The target was acyl-CoA-binding protein homolog 3 from Caenorhabditis elegans.

Target sequence: MSLQEKFDAAVEIIQKLPKTGPVATSNDQKLTFYSLFKQASIGDVNTDRPGIFSIIERKKWDSWKELEGVSQDEAKERYIKALNDMFDKIAEELDVAAWLEQIDPVIKTNLALIGK

Starting nanobody, numbered sequentially along the chain: QVQLVETGGGLVQPGGSLRLSCTASGFVFLYADMNWVRQAPGKGLEWLSGISGIFGETYYADSVKGRFTISRDNAKNTLYLQMNSLQPDDTAVYFCAKNPYDGSPGEGVNFDKLYWGQGTQVTVSS

Here is the predicted structure of the unmutated complex.
């Protein structure tokens, strides 16, 4: 599996997560995945910082800006690692195999593709 | 390549409701900021509503606030616009549009930078 294919699989897992249930991303995790996605897809931030009345947009931009200089390939690797770390932590409290049987099967398939 | 396909337009009586859908492909919908824009006959483009990627914060033009509701289903790559209390002045072609990489959702979007769907016709008539 190429790095790009593993990255695409990881992104799809995050997009397909159920809105409710025991596996969900925190707001900090959402910013981490967002910033790594932007750095992986675009590279360094290429826009002006949003205005002060756009608090959440500023947090998104600042998180992306913090990755300035990280290569696109390294950002893909960090995205995949962040996803794997999230599932490792969840597995401490949840029977992940049982959970995977109750949700969109693409998540189980994609976790296997990235080596989980 | 970005593809956006709008459905759900049609003929409706004044006071009626319609729900528009926009199916997206060719990009990661989860992270995209998305918009609805309309063009009434013989008029320019009018931004109606936006929704951010990730957190799903919503934004509305004053002309539709309280009547229209934008939403998204990231797992289905689909953007929605629920339109209530439709008036003849709402007659237009309605477009789904994606912000570029760095766009913020909201009224100040640059129409020249958006990625556009083909549009769906909404006609409000007796």
């Amino acid at each position: 599996m190429s790095l790009q294919e593993k990255f695409d699989a990881a992104v799809e897992i995050i997009q397909k997560l159920p809105k409710t249930g025991p596996v969900a991303t925190s707001n900090d995790q959402k910013l981490t995945f967002y910033s790594l996605f932007k750095q992986a897809s675009i590279g360094d931030v290429n826009t002006d910082r949003p205005g002060i009345f756009s608090i959440i947009e500023r947090k998104k931009w600042d998180s992306w800006k913090e990755l300035e200089g990280v290569s696109q390939d390294e950002a893909k690797e960090r995205y995949i690692k962040a996803l794997n770390d999230m599932f490792d932590k969840i597995a401490e409290e949840l029977d992940v195999a049982a959970w995977l049987e109750q949700i969109d099967p693409v998540i189980k398939t994609n976790l296997a593709l990235i080596g989980k | 390549q970005v593809q956006l396909v709008e459905t759900g337009g049609g003929l409706v009586q004044p006071g009626g409701s319609l729900r528009l859908s926009c199916t997206a492909s060719g990009f990661v919908f989860l992270y995209a900021d998305m918009n609805w824009v309309r063009q009434a006959p013989g008029k320019g483009l009018e931004w109606l509503s936006g929704i951010s990627g990730i957190f799903g914060e919503t934004y509305y033009a004053d002309s539709v606030k309280g009547r229209f509701t934008i939403s998204r289903d990231n797992a289905k790559n689909t953007l929605y616009l629920q339109m209530n209390s439709l008036q003849p002045d709402d007659t237009a072609v309605y477009f789904c549009a994606k912000n570029p990489y760095d766009g913020s959702p909201g009224e100040g979007v640059n129409f020249d930078k958006l990625y556009w769907g083909q549009g769906t016709q909404v006609t409000v008539s007796s």

All structures and effects on binding described here came from computation rather than experiment.

## Design 1: V28T, F55W, P105V

Together, V28T, F55W and P105V were predicted to diminish binding. In CDR1, Val28 had rested against target Val11 and Phe37, whereas threonine reached only Phe37. In CDR2, Trp55 kept the same neighbors and added a hydrogen bond to target Asn27, but in CDR3, Val105 lost proline's contact with target Glu57. Reduced packing may have outweighed the new bond, and the starting nanobody remained the parent sequence.

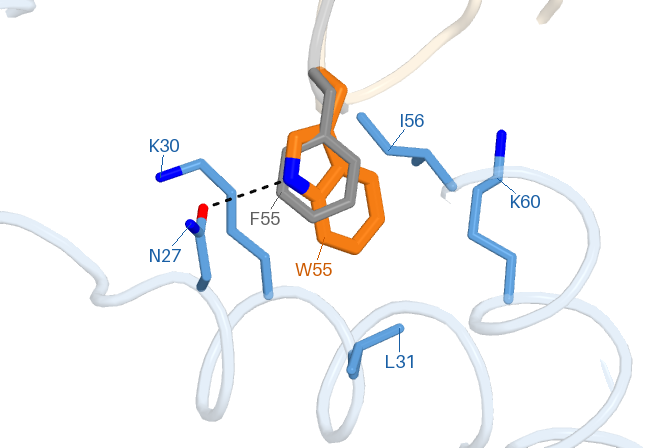
F55W is shown beside target Asn27, Lys30, Leu31, Ile56 and Lys60, with the old side chain gray, the new one orange and target residues blue. Only one of the repeated predictions is pictured each time, with dashes for its possible hydrogen bonds; the discussion ignores those that don't recur across predictions.

## Design 2: S52Y, I54W, S104K

With S52Y, I54W and S104K, the modelled interaction got weaker. Tyr52 hydrogen-bonded to target Glu57, and Trp54 exchanged target Tyr34 for Ile14, Thr25 and Phe33, while Lys104 found no lasting partner. Two bulky rings may have disturbed the fit of CDR2, since binder Phe55 lost contact with target Asn27. The mutations were dropped.

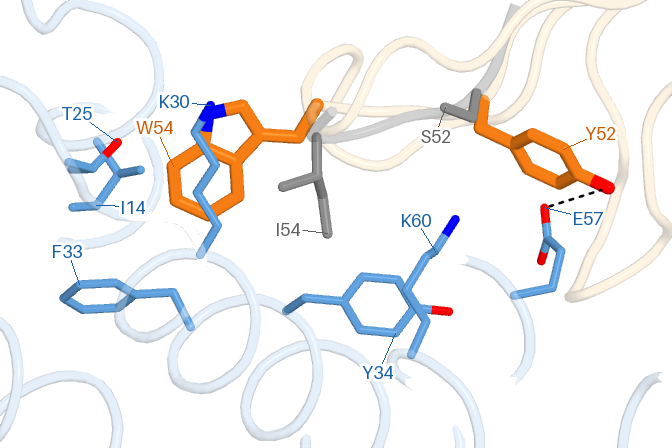
I54W and S52Y are shown with target Ile14, Thr25, Phe33, Tyr34 and Glu57.

## Design 3: V28T, N99D, P100E

Combining V28T, N99D and P100E gave a large predicted loss, and the design was discarded. The binder could not be placed reliably, so no new contacts could explain the result. Neither Asn99 nor Pro100 had steadily touched the target, but replacing them with adjacent acids might have altered the shape of CDR3.

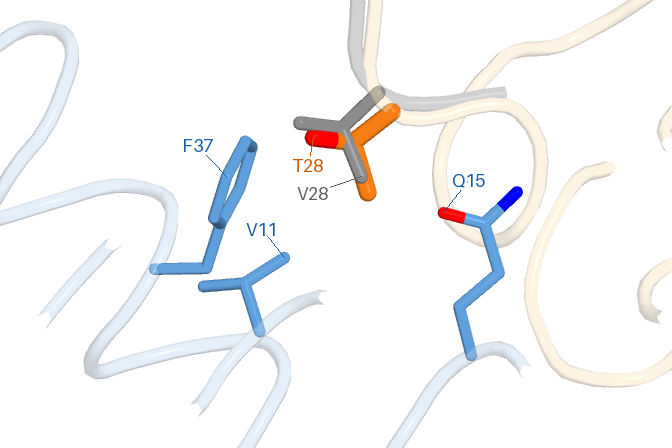
V28T is shown with target Val11, Gln15 and Phe37.

## Design 4: L30I, S52D, G53S

L30I, S52D and G53S left predicted binding about the same. Like leucine, Ile30 lay against target Ile14 and Gln15 and bonded to the latter through its backbone. In CDR2, glancing contacts with target Lys60 became a salt bridge from Asp52 and a hydrogen bond from Ser53. However, Asp52 sat near the like charge of target Glu57, and binder Asn74 lost its backbone bond to target Gln15. These effects may have cancelled, and the parent sequence was kept.

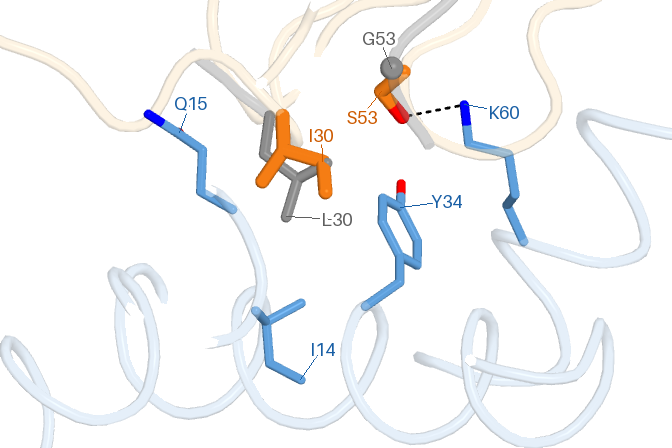
L30I and G53S appear with target Ile14, Gln15, Tyr34 and Lys60.

## Design 5: Y31M

The single CDR1 mutation Y31M was predicted to diminish binding and was not kept. Methionine still nestled among target Phe33, Tyr34 and Phe37, but tyrosine's hydrogen bond to target Tyr79 disappeared. This suggested that hydrophobic bulk alone was insufficient, and that the site preferred an aromatic ring bearing a hydroxyl.

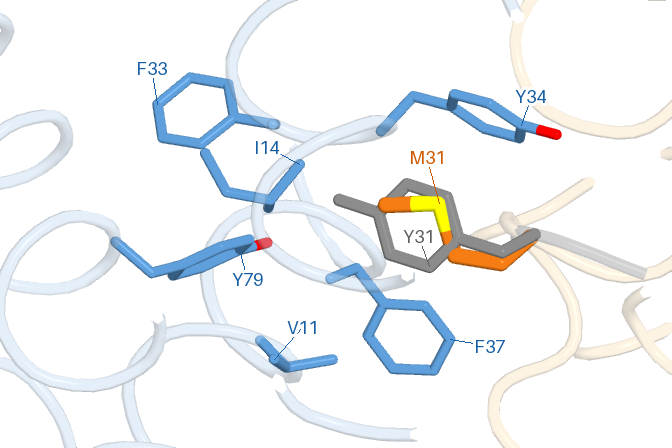
Y31M is shown among target Phe33, Tyr34, Phe37 and Tyr79.

## Design 6: S52D, G53S, G56D

The CDR2 mutations S52D, G53S and G56D were predicted to boost binding, and this design became the parent sequence. Where Ser52 and Gly53 had only brushed target Lys60, Asp52 formed a salt bridge and Ser53 made backbone and side-chain hydrogen bonds, all well suited to a charged amino group. Asp56 made no persistent contact. Design 4 had shared two of these mutations, so adding Asp56 or retaining Leu30 apparently mattered too.

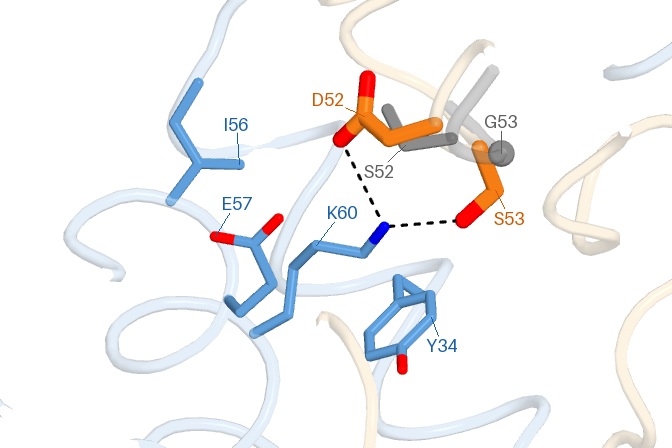
S52D and G53S are drawn with target Tyr34, Ile56, Glu57 and Lys60.

## Design 7: S104P, G106D, K113G

In CDR3, S104P, G106D and K113G produced a predicted loss. None of the old residues had steadily engaged the target, and of the new ones only Pro104 did, against Glu57. Elsewhere, binder Phe29 and Ser53 lost backbone bonds to target Gln15 and Lys60, respectively, so the cost may have been indirect. The parent sequence stood.

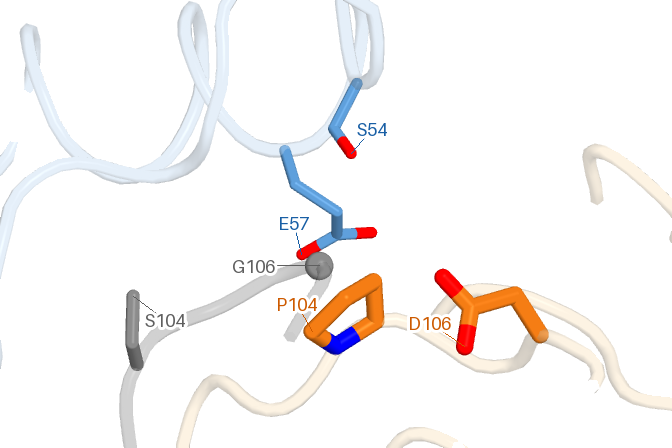
S104P and G106D appear near target Ser54 and Glu57, with the old binder superimposed on the new pose.

## Design 8: D33N, G106D, K113G

D33N, G106D and K113G made the modelled interaction weaker. In CDR1, Asp33 had formed a salt bridge with target Lys60, which neutral Asn33 only grazed. Asp106 met target Pro50, Gly113 had no stable contact, and binder Tyr101 parted from target Phe37. No single mutation could be blamed, and the combination was set aside.

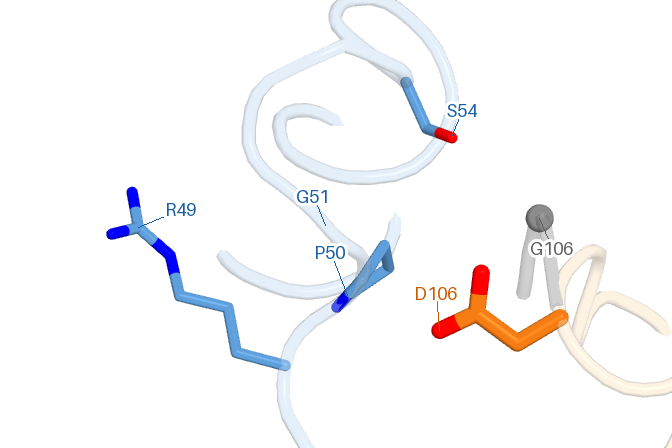
G106D appears near target Arg49, Pro50, Gly51 and Ser54, with the old binder superimposed on the new pose.

## Design 9: D52S, D56G, Y101G

The reversions D52S and D56G, together with Y101G in CDR3, brought a predicted loss. Ser52 could not maintain the salt bridge to target Lys60, while position 56 had no steady partner either way. Gly101 kept the backbone bond to target Lys38 but had no ring to set against Phe37. Either missing contact could have contributed, and the parent sequence was retained.

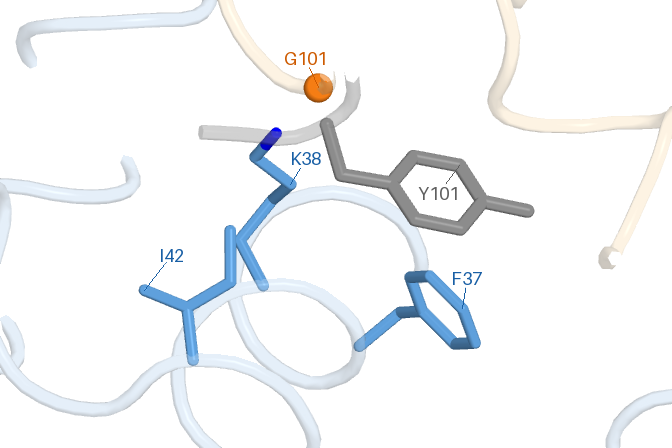
Y101G is shown with target Phe37, Lys38 and Ile42.

## Design 10: L30Q, S53Y, G106R

With L30Q, S53Y and G106R, the modelled interaction got much weaker. Gln30 still lay against target Ile14 and Gln15, and Arg106 only skimmed the surface. Tyr53 gave up both of serine's hydrogen bonds to target Lys60 and leaned on target Lys30, which binder Ile54 and Phe55 no longer touched. The large ring may have displaced its neighbors. None of the mutations was kept.

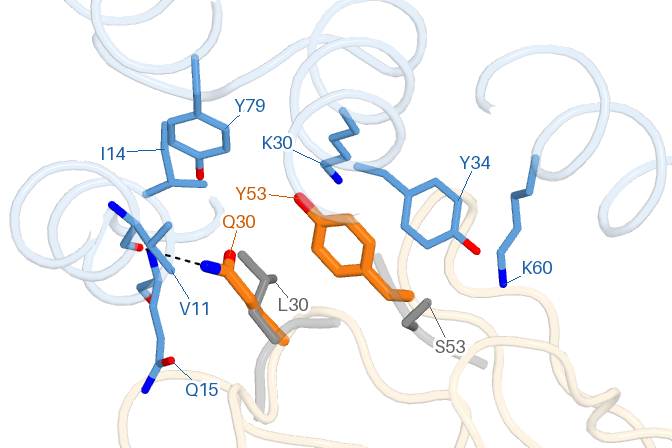
L30Q and S53Y are drawn with target Val11, Ile14, Gln15, Lys30 and Lys60.

## Design 11: D33N, S104P, K113G

Combining D33N, S104P and K113G gave a slight predicted gain, and all three entered the parent sequence. Asn33 replaced the salt bridge to target Lys60 with hydrogen bonds to both Glu57 and Lys60, as an amide can donate and accept at once. Pro104 lightly touched target Glu57, and Gly113 had no lasting contact. Asn33 had not made these bonds in design 8, so its role seemed to depend on the accompanying mutations.

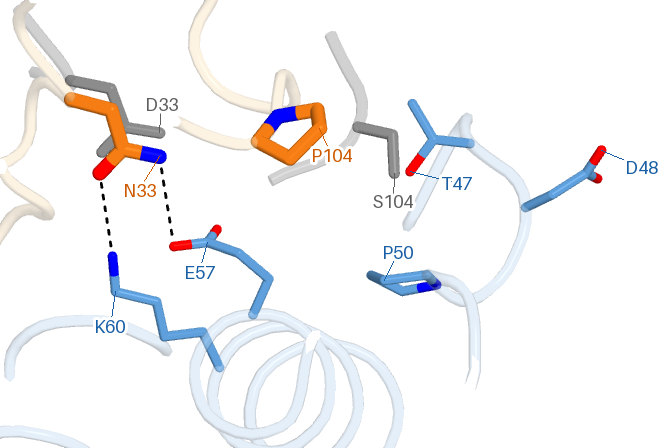
D33N and S104P appear with target Thr47, Asp48, Pro50, Glu57 and Lys60.

## Design 12: F29S, S53Y, F55V

F29S, S53Y and F55V were predicted to diminish binding greatly and were discarded. In CDR1, Ser29 and its neighbor Leu30 lacked the earlier backbone bonds to target Gln15. Tyr53 again traded target Lys60 for Lys30. Phe55 had spanned target Asn27, Lys30, Leu31 and Ile56, but the smaller valine reached only Ile56. The damage was probably shared between the two loops.

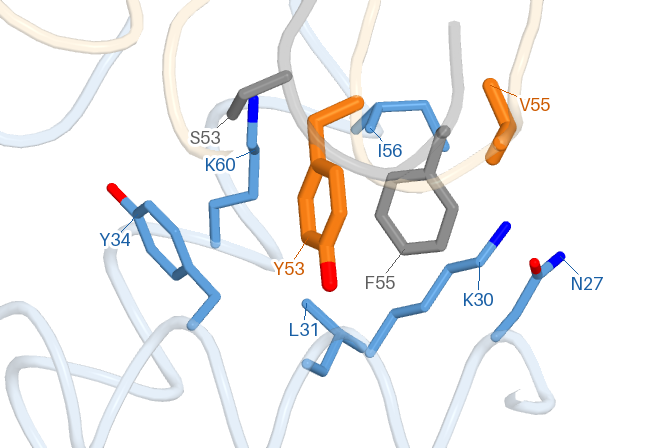
F55V and S53Y are shown with target Asn27, Lys30, Leu31, Ile56 and Lys60.

## Design 13: Y59F

Y59F made no appreciable difference to predicted binding and was not adopted. In CDR2, Tyr59 had only brushed target Ile56, and phenylalanine made no sustained contact. The hydroxyl appeared dispensable at this peripheral position.

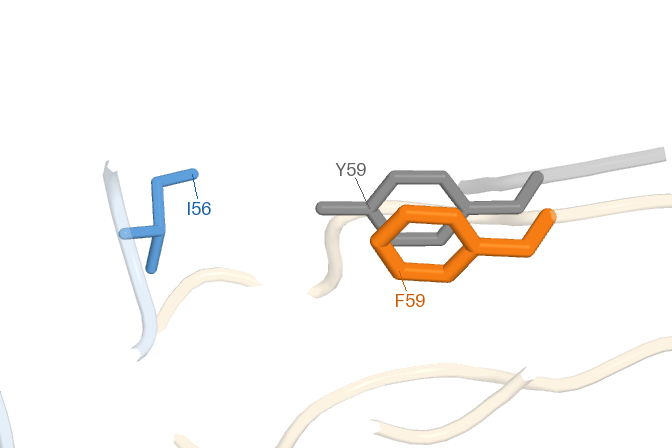
Y59F is drawn with target Ile56.

## Design 14: F55Y

After F55Y, the modelled interaction was about as strong as before. The ring kept target Asn27 and Ile56 but exchanged Lys30 and Leu31 for Lys59. This surface apparently accommodated either aromatic residue, and Phe55 stayed in the parent sequence.

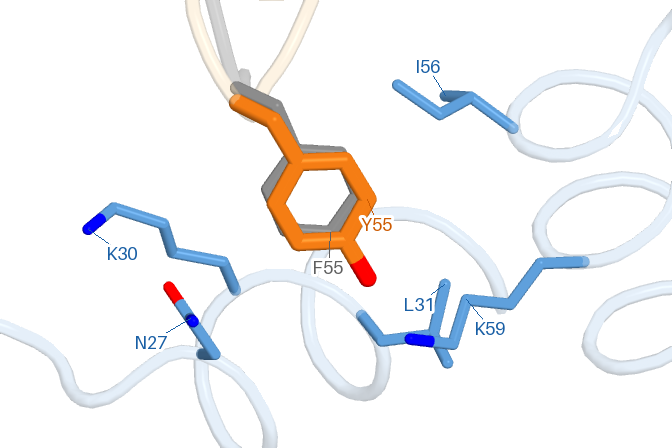
F55Y appears among target Asn27, Lys30, Leu31, Ile56 and Lys59.

## Design 15: G106D

On its own, G106D was predicted to boost binding slightly and was carried forward. Neither glycine nor aspartate at this CDR3 position held a steady target contact, so the contacts did not explain the gain. The mutation had also appeared in designs 7 and 8, which showed how poorly a combination could indicate the worth of one member.

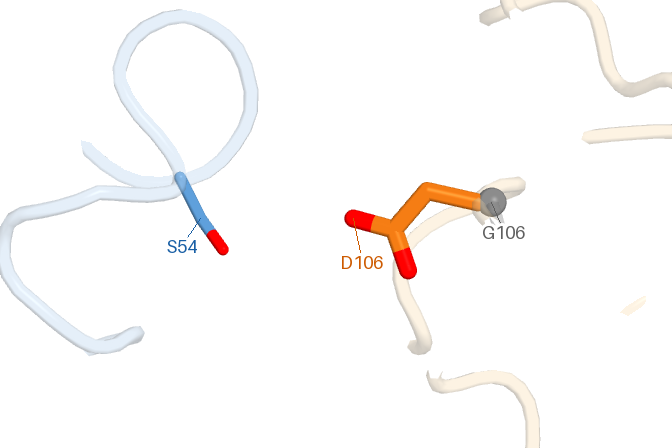
G106D is shown with target Ser54.

## Design 16: E57Y

The CDR2 mutation E57Y left predicted binding essentially unchanged. Tyrosine rested against target Ile56 as glutamate had, suggesting that a ring offered little beyond glutamate's methylene groups. The parent sequence kept its Glu57.

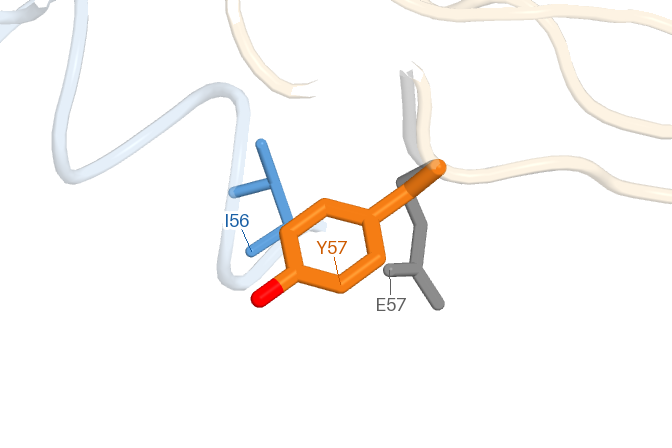
E57Y is drawn beside target Ile56.

## Design 17: V28T

Tested alone, V28T produced neither a clear predicted gain nor a loss and was not retained. Threonine, similar to valine in shape but more polar, kept target Phe37 and lost Val11. This tolerance suggested that the accompanying mutations had driven the losses in designs 1 and 3, although the parent sequence had since changed.

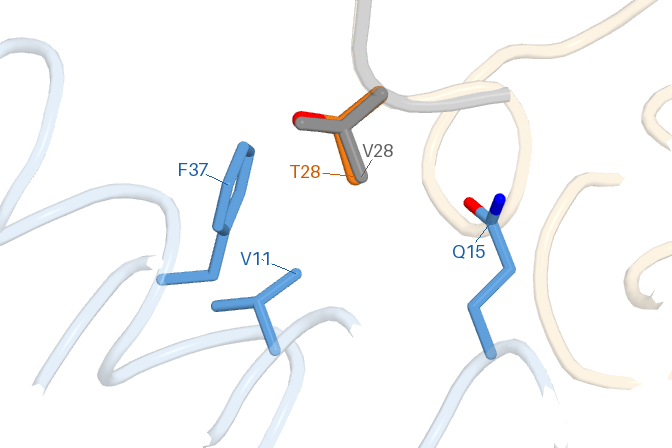
V28T appears with target Val11, Gln15 and Phe37.

## What the predictions favored

Design 15 ranked best overall, with a large predicted gain over the start and a confidently modelled interface. It carried D33N, S52D, G53S, G56D, S104P, G106D and K113G.

Final sequence: QVQLVETGGGLVQPGGSLRLSCTASGFVFLYANMNWVRQAPGKGLEWLSGIDSIFDETYYADSVKGRFTISRDNAKNTLYLQMNSLQPDDTAVYFCAKNPYDGPPDEGVNFDGLYWGQGTQVTVSS

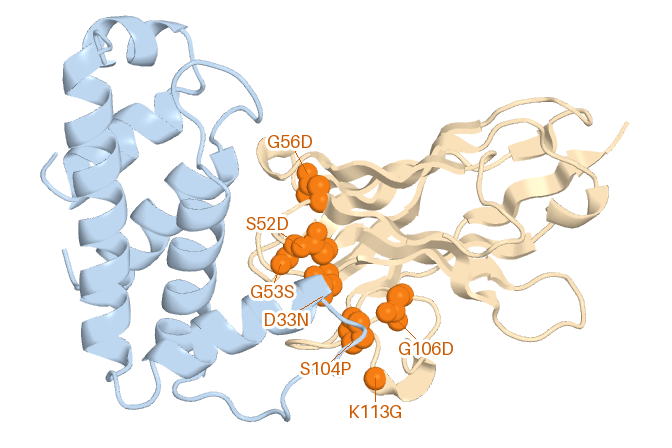
The whole final complex is shown with the target pale blue, the binder pale orange and side chains that differ from the start as orange spheres.

In CDR1, the predictions favored tyrosine at 31, set among target Phe33, Tyr34 and Phe37 and bonded to Tyr79. Hydrogen bonds from the backbones of binder Phe29 and Leu30, supported by framework Asn74, Ala75 and Asn77, held target Gln15.

Around target Lys60, they favored compact polar or acidic partners, supplied by binder Asn33, Asp52 and Ser53. Beside these, the binder's aliphatic Ile54 and aromatic Phe55 covered target Lys30, Leu31, Tyr34 and Ile56. In the final model, binder Asp56 and Asp102 also paired with target Lys19 and Lys38, respectively, while binder Tyr101 lay against target Ile42.

The predictions tolerated threonine at binder position 28, tyrosine at 55 or 57, and phenylalanine at 59, but disfavored methionine at 31. On the less direct evidence of combined mutations, they also favored avoiding bulky rings at 52 to 54, small replacements for the aromatic residues at 29, 55 and 101, and paired acids at 99 and 100.